Side-chain replacements in a nanobody against an anti-anti-sigma factor

This site presents a binder with mixed chemistry: a helix where greasy side chains lie among lysines and arginine, beside loops bearing tyrosine, aspartate and proline. A partner has to cover nonpolar surface without stranding charged groups. The target is the anti-anti-sigma regulatory factor of Methylomagnum ishizawai, and the binder is a nanobody. All structures and binding effects here are computed, and none is an experimental finding.

Target sequence: MPIVVETLDNGTARLGVGSGMTIYEAAGLKADLLRAVAEHTELDIDLSEVAELDTAGLQLLVLAKREAVKAGHVLHLSGHSGPVREVLGLYRMESYFGDPVVLPAD

Starting nanobody: QVQLVESGGGLVQAGGSLRLSCAASGFKSSLTDMYWYRQAPGKEREWVAAIVLIGPRTEYADSVKGRFTISRDNAKNTVYLQMNSLKPEDTAVYYCYVLGSREYWGQGTQVTVSA

Predicted starting complex, target first:
């Protein structure tokens, strides 16, 4: 699935990903995500169209966040679909991608 | 509330060592990635080291590899940066950092390495 990039009013790049973030899309998604992370100082990954997310997709989001921070860039996730919320909850990773101040306190 | 408080900075001769601490409060540092940055006078802030949850446990900028070691003490909710073989170009304010829904920075600790 091609990655769609648009610039928001505040200058943040918004990246739309396709319906599948799984092992089957992983190689193409990795390349596209890493390019977007390198090219944009602030990037918002829109997850609203994601219908399926597996551990490969999770690892790509982790990689994207880590690479953005190392480059001095900022990464956000937004628009979490039902399937995305379900998988993040299963792996207890909401706080990793959210606000660590508020979320880790059980 | 979130706080990141750096300590351990100071003046040291080239070739010396310092250990920086980043005490976290308001969250468990073991549940997120933690980063060290530095900013030298007149330069942009740059990434130095990371301790991460997934993948390689630690990563370093090329300029500090082999000299700096990041570690974490979960019982104290504290992240450390052991800096060995210090050089004058390591002179900077060192910051602890977490990326969440926003950027969280500590206030910084000054490291000065004299020739």

Numbering runs sequentially along each chain, with no antibody scheme. Every replacement is in the binder, and each candidate is made from and compared with the parent sequence, the best design up to that point.

The first candidate carries Ile54Trp and Ser101Asn. In CDR2, Ile54 touches target Val62 and Met93 and hydrogen-bonds through backbone to Arg66; in CDR3, Ser101 hydrogen-bonds to target Asp99. The predicted effect is a large improvement. Trp54 keeps the backbone bond and lies against target Met93 and Tyr96, while Asn101 meets Gly98 and forms a backbone hydrogen bond with Asp99. The broad indole and the longer polar side chain may each fit better, though their shares cannot be separated. Both enter the parent sequence.

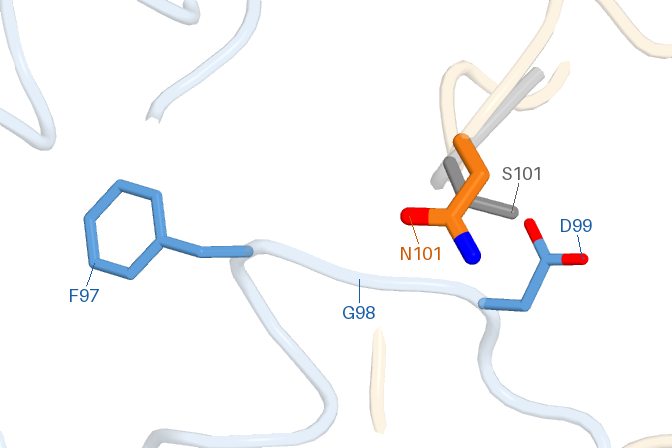
Ser101Asn near target Phe97, Gly98 and Asp99, with the old side chain gray, the new one orange and target residues blue. Throughout, dashed lines are the polar contacts of just the one model drawn; a bond that most other predictions lack is treated as absent in the text.

Next come Gly26Leu, Leu31His and Tyr35Ile in CDR1, with Val52Trp in CDR2. Gly26 grazes target Val101, Leu31 grazes Ser95 and Tyr96, Tyr35 rests on Val69, and Val52 on Arg66. This binder is predicted to bind more tightly. Trp52 spans target Arg66, Val69 and Lys70, Ile35 retains Val69, and Leu26 pairs backbones with Leu103; His31 has no lasting contact. An indole plausibly suits the long aliphatic stems of arginine and lysine, but the gain belongs to the set. All four are carried forward.

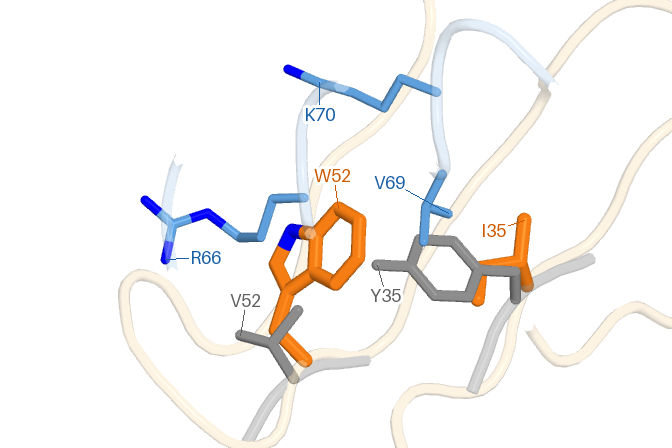
Val52Trp and Tyr35Ile with target Arg66, Val69 and Lys70.

Gly55Arg changes a CDR2 residue that only brushes target Arg66, and Tyr104Thr changes one that hydrogen-bonds to Asp99. In the model, the pair strongly disfavors binding. Thr104 loses contact, Arg55 gains little, and the binder shifts, leaving target Pro100. Threonine is probably too short to stand in for tyrosine. The parent sequence stays.

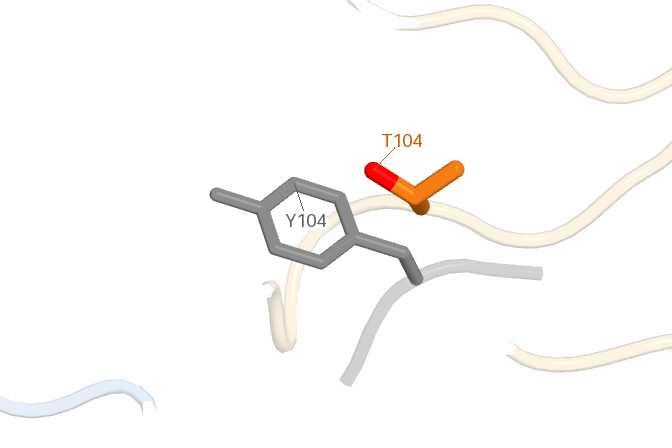
Tyr104Thr, with the old binder overlaid on the new pose and no target residue near enough to draw.

Leu26Pro, Thr32Leu, Leu99Gly and Gly100Arg are tried together. Leu26 pairs with the backbone of target Leu103, and Leu99 touches Val69 and Val74 with a backbone bond to Lys65. Thr32 and Gly100 make only glancing contacts. When these replacements are introduced, the modelled complex is much weaker. The pose moves, Pro26 and Leu32 sit clear of the target, and Gly99 and Arg100 hardly reach it. Proline lacks a backbone NH and glycine cannot cover the valines, so either could contribute. None is kept.

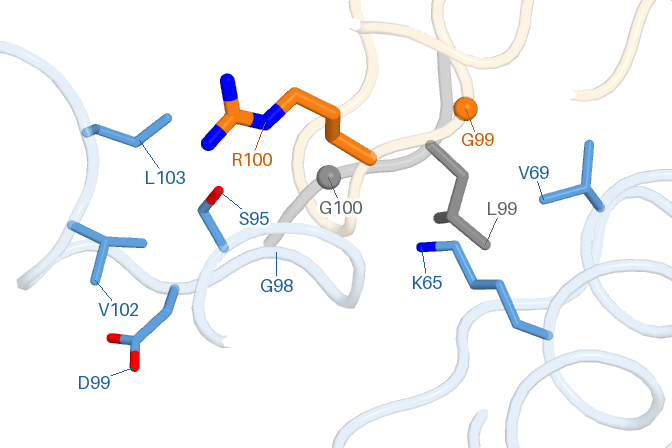
Leu99Gly and Gly100Arg with target Lys65, Val69, Ser95, Gly98, Asp99, Val102 and Leu103.

Another candidate combines Phe27Arg, Tyr97Arg, Asn101Val and Tyr104Phe. Phe27 lies against target Pro100, Tyr97 against Val69, and both Asn101 and Tyr104 hydrogen-bond to Asp99. The binder is predicted to hold the target far less firmly, and is set aside. No reliable pose emerges, so new contacts are unknown. Putting charges on nonpolar patches while removing the donors to the aspartate is a plausible cause.

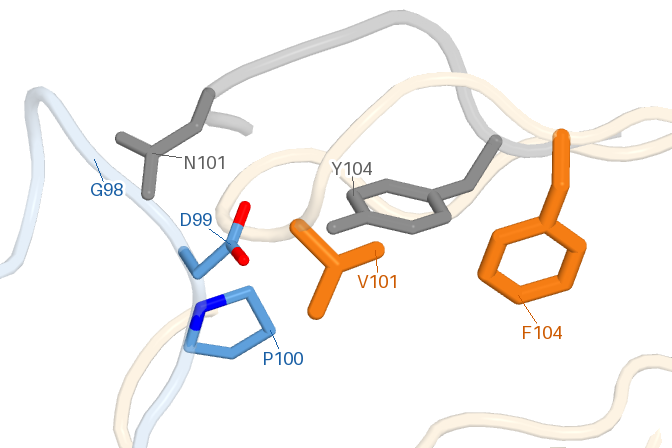
Asn101Val and Tyr104Phe overlaid on the earlier pose, near target Gly98, Asp99 and Pro100.

Tyr97Gly and Tyr104Ser replace the rings that meet target Val69 and Asp99, respectively. With them installed, the nanobody is expected to prove a far inferior binder. Neither small residue holds a contact, and the shifted pose brings binder Glu59 near the like charge of target Glu67. The tyrosines probably supply reach and bulk that a short hydroxyl side chain or bare backbone cannot. Both tyrosines remain.

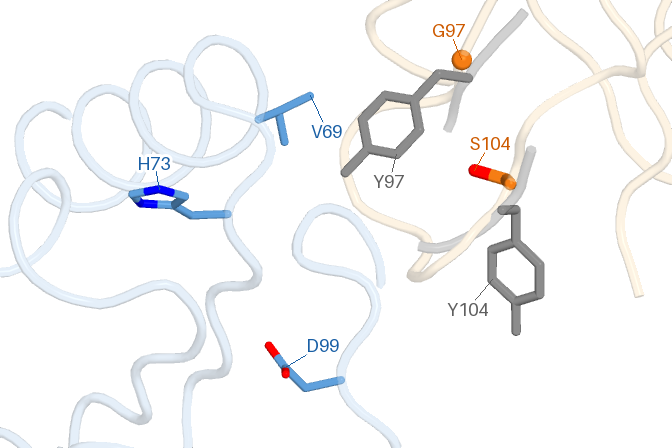
Tyr104Ser and Tyr97Gly with target Val69, His73 and Asp99.

Leu26Gly, Trp54Ile and Asn101Ser restore starting residues, accompanied by Lys28Thr. In the parent sequence, Leu26 and Lys28 engage target Leu103, Trp54 covers Met93 and Tyr96, and Asn101 bonds to Asp99. The predicted result is an impairment. Gly26 pairs with target Val102 instead, which Thr28 just skims, while Ile54 and Ser101 keep most of the former partners. Smaller side chains may simply cover less surface, but no single one can be blamed. The candidate is dropped.

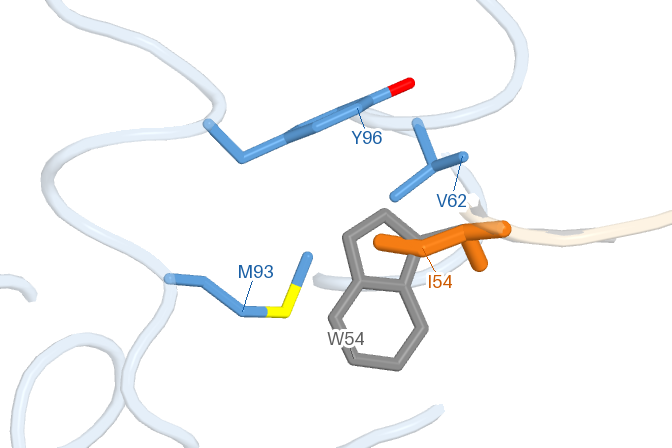
Trp54Ile with target Val62, Met93 and Tyr96.

Leu26Gly and Phe27Arg now join Tyr97Leu and Gly100Leu. The first three old residues contact target Leu103, Pro100 and Val69, and Gly100 lightly meets Leu75, Gly98 and Asp99. This binder is computed to bind much more loosely, with no trustworthy pose to inspect. Losing two aromatic rings, or crowding the space beside the glycine, might be responsible. The parent sequence is unchanged.

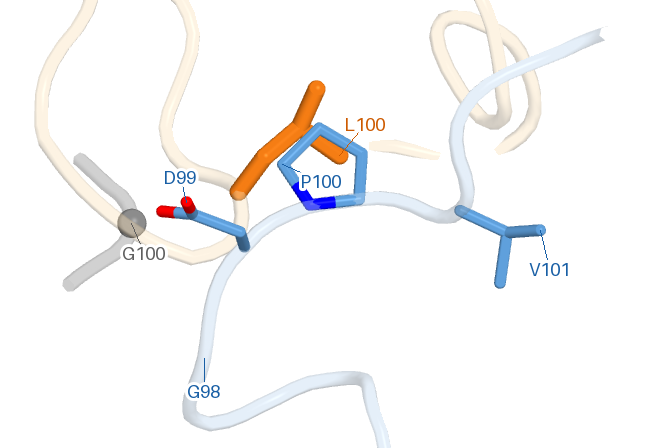
Gly100Leu overlaid on the earlier pose, near target Gly98, Asp99, Pro100 and Val101.

Within CDR3, one candidate makes Leu99Asp, Gly100Thr, Asn101Ser and Tyr104Asp. The leucine covers target Val69 and Val74, the glycine makes faint contact, and the asparagine and tyrosine bond to target Asp99. The set is predicted to disfavor binding heavily and is not adopted. The binder's new Asp99 forms a salt bridge with target Lys65, and Thr100 reaches Pro100, but Ser101 and Asp104 provide no bonds to the target's aspartate. The ion pair apparently cannot repay those losses, and Asp104 may also be repelled by that carboxylate.

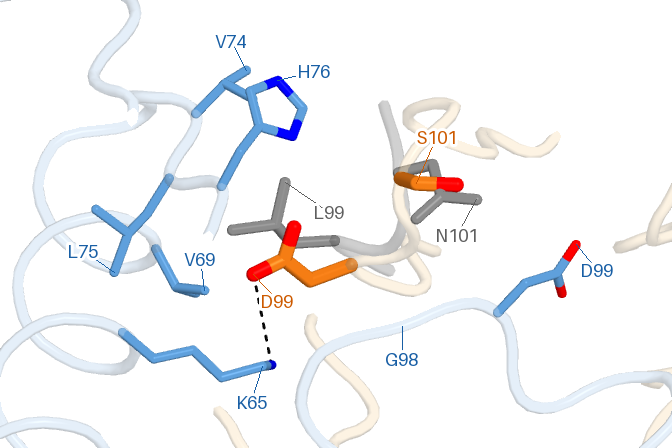
Leu99Asp and Asn101Ser with target Lys65, Val69, Val74, Leu75, His76, Gly98 and Asp99.

Asp33Glu, Gly55Trp, Pro56Arg and Asn101Tyr follow. Asp33 hydrogen-bonds to target Tyr96, Gly55 and Pro56 skim Arg66, and Asn101 bonds to Asp99. With these introduced, the predicted complex is far weaker and its geometry uncertain. Every replacement adds bulk, and exchanging both glycine and proline could reshape CDR2, though no contacts are available to check this. Nothing carries over.

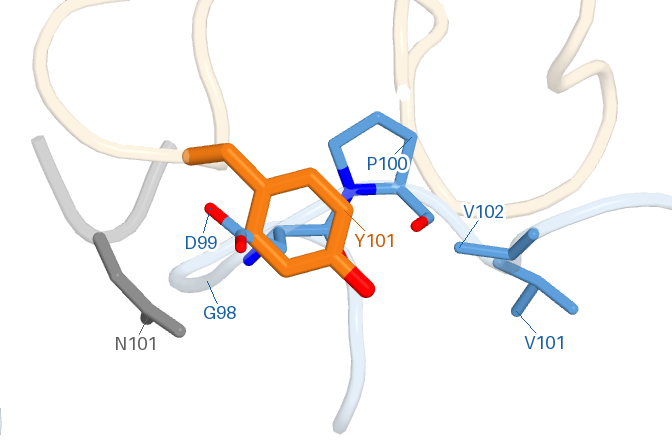
Asn101Tyr overlaid on the earlier pose, near target Gly98, Asp99, Pro100, Val101 and Val102.

Phe27Tyr adds a hydroxyl to the ring on target Pro100, and Gly100Phe adds a ring where the binder passes Leu75, Gly98 and Asp99. The modelled binder holds the target less firmly. Tyr27 loses its contact, and although Phe100 finds target Ser95, Asn101 and Tyr104 each give up hydrogen bonding to Asp99. The added ring may push this part of CDR3 out of position. The parent sequence stands.

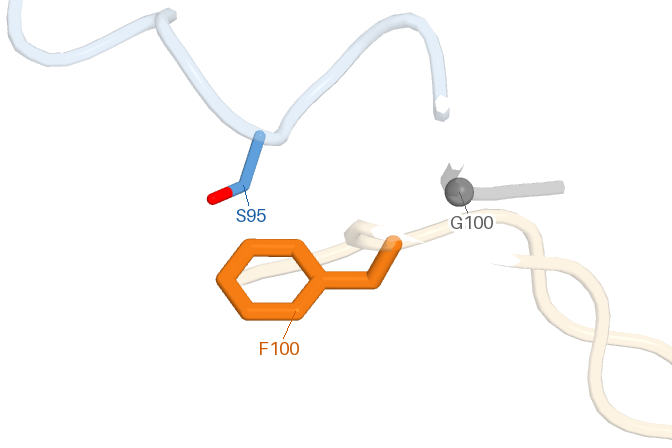
Gly100Phe beside target Ser95, with the old binder overlaid on the new pose.

Leu26Ile, Asp33Ile, Trp52Lys and Trp54Leu alter residues that meet, in order, target Leu103, Tyr96, the helix from Arg66 to Lys70, and Met93 with Tyr96. With these installed, the prediction is a much poorer binder, for which no dependable pose is found. Lys52 would bring positive charge to an already basic patch, and both indoles and the bond from Asp33 are gone; any of these could matter. All are discarded.

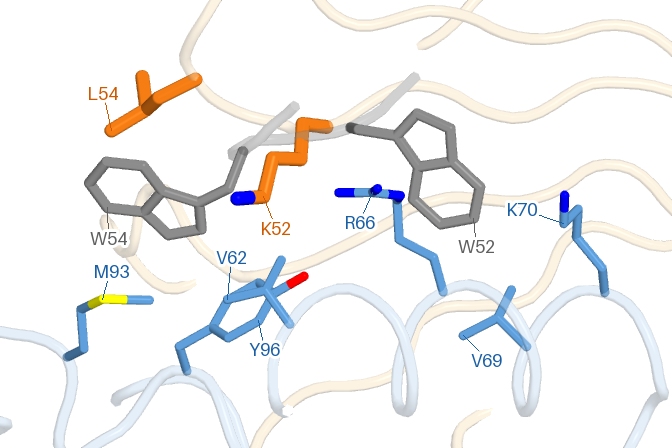
Trp52Lys and Trp54Leu overlaid on the earlier pose, with target Val62, Arg66, Val69, Lys70, Met93 and Tyr96.

Phe27Tyr is also paired with Asn101Arg, changing the ring on target Pro100 and the amide at Asp99. The computed effect is a large impairment. Yet Tyr27 still touches the proline, and Arg101 forms a salt bridge with target Asp99 and backbone bonds with it and His76. These contacts do not explain the result, a reminder that a new salt bridge is no guarantee of a gain. Neither replacement is retained.

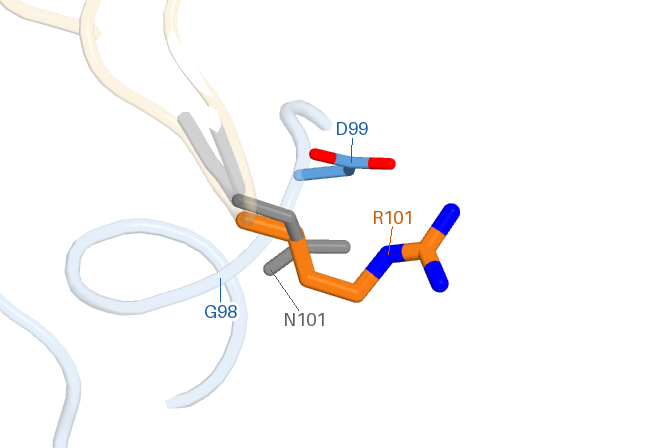
Asn101Arg with target Gly98 and Asp99.

Pro56Tyr accompanies Leu99Ile, Asn101Thr and Arg102Tyr. Pro56 and Arg102 only graze target Arg66 and Asp99, whereas Leu99 covers Val69 and Val74 and Asn101 bonds to Asp99. This binder is expected to bind far more loosely. Ile99 touches only target Lys65, and the other new residues make no stable contact. Branching close to the backbone at 99 and 101 may distort CDR3. The parent sequence is kept.

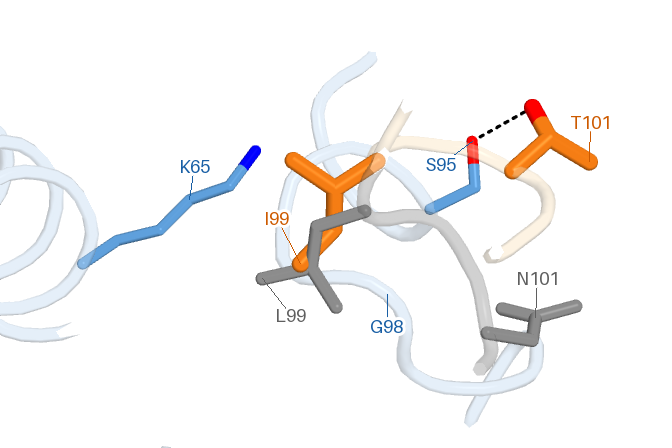
Asn101Thr and Leu99Ile with target Lys65, Ser95 and Gly98, the old binder overlaid on the new pose.

Leu26Ile and Trp52Tyr are conservative changes to the residue paired with target Leu103 and the ring spanning Arg66, Val69 and Lys70. Together they are predicted to disfavor binding. Ile26 touches target Val101 and pairs with Val102, Tyr52 reaches only Arg66, and Asn101 loses its backbone bond to Asp99. Reduced coverage of the helix is a likely factor, though the CDR1 rearrangement could also count. The pair is left out.

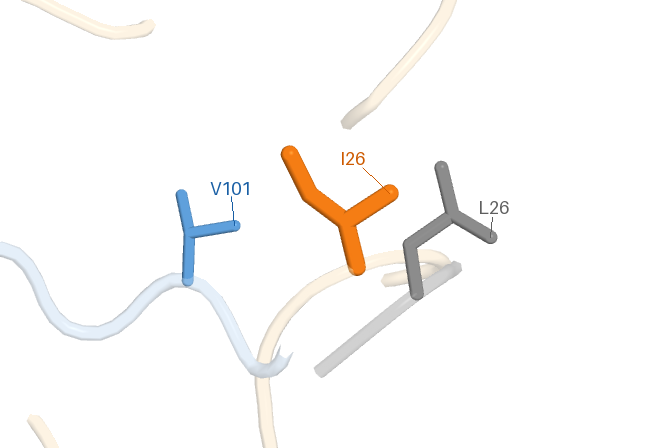
Leu26Ile beside target Val101.

Ile35Val, Trp54Phe, Glu59Gln and Tyr97Leu make up another candidate. Ile35 and Tyr97 both touch target Val69, Trp54 covers Met93 and Tyr96, and Glu59 forms a salt bridge with Lys70. On their introduction, the modelled complex is much weaker. In a shifted pose, Val35 keeps target Val69, but Leu97 scarcely reaches it, Phe54 exchanges Tyr96 for Val62, and Gln59 lacks the ion pair. Several modest losses probably add up. The parent sequence does not change.

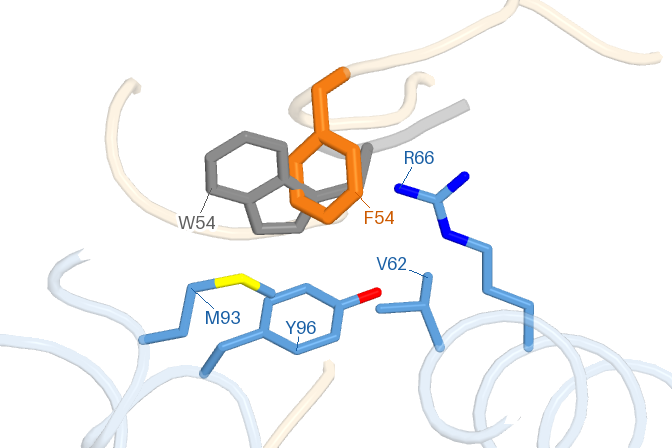
Trp54Phe with target Val62, Arg66, Met93 and Tyr96.

The best design overall is the second candidate, carrying Gly26Leu, Leu31His, Tyr35Ile, Val52Trp, Ile54Trp and Ser101Asn. It is predicted to bind far better than the starting nanobody, and its interface is modelled with confidence.

Final sequence: QVQLVESGGGLVQAGGSLRLSCAASLFKSSHTDMIWYRQAPGKEREWVAAIWLWGPRTEYADSVKGRFTISRDNAKNTVYLQMNSLKPEDTAVYYCYVLGNREYWGQGTQVTVSA

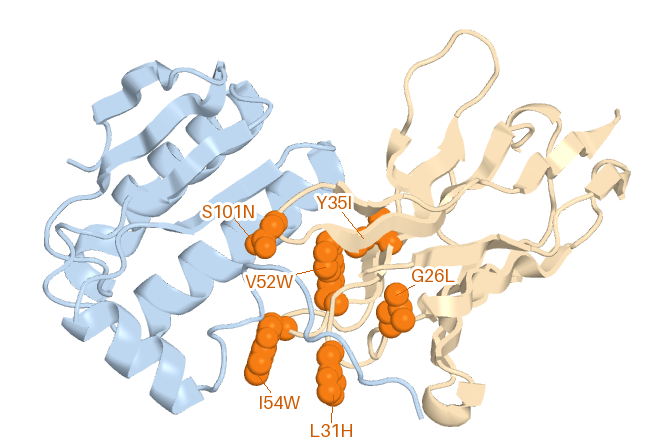
The final complex, with the target pale blue, the binder pale orange and side chains differing from the start as orange spheres.

The predictions favor broad nonpolar cover for this target's helix: binder Trp52 across Arg66, Val69 and Lys70, with Ile35, Tyr97 and Leu99 gathered around Val69. Binder Glu59 supplies a countercharge to target Lys70, and Tyr37 bonds to the nearby backbone. Target Met93 and Tyr96 suit a large ring such as Trp54, with Asp33 accepting the tyrosine's hydroxyl. Target Asp99 is best served by neutral donors of the right reach, Asn101 and Tyr104, next to a compact Gly100. Binder Phe27 covers target Pro100, while Leu26 and Lys28 engage Leu103.

The predictions argue against shrinking the aromatic residues, enlarging Gly100, placing charges on the nonpolar contacts, or trading established hydrogen bonds and packing for a salt bridge. Since every candidate changes several positions, these preferences are inferences from combinations.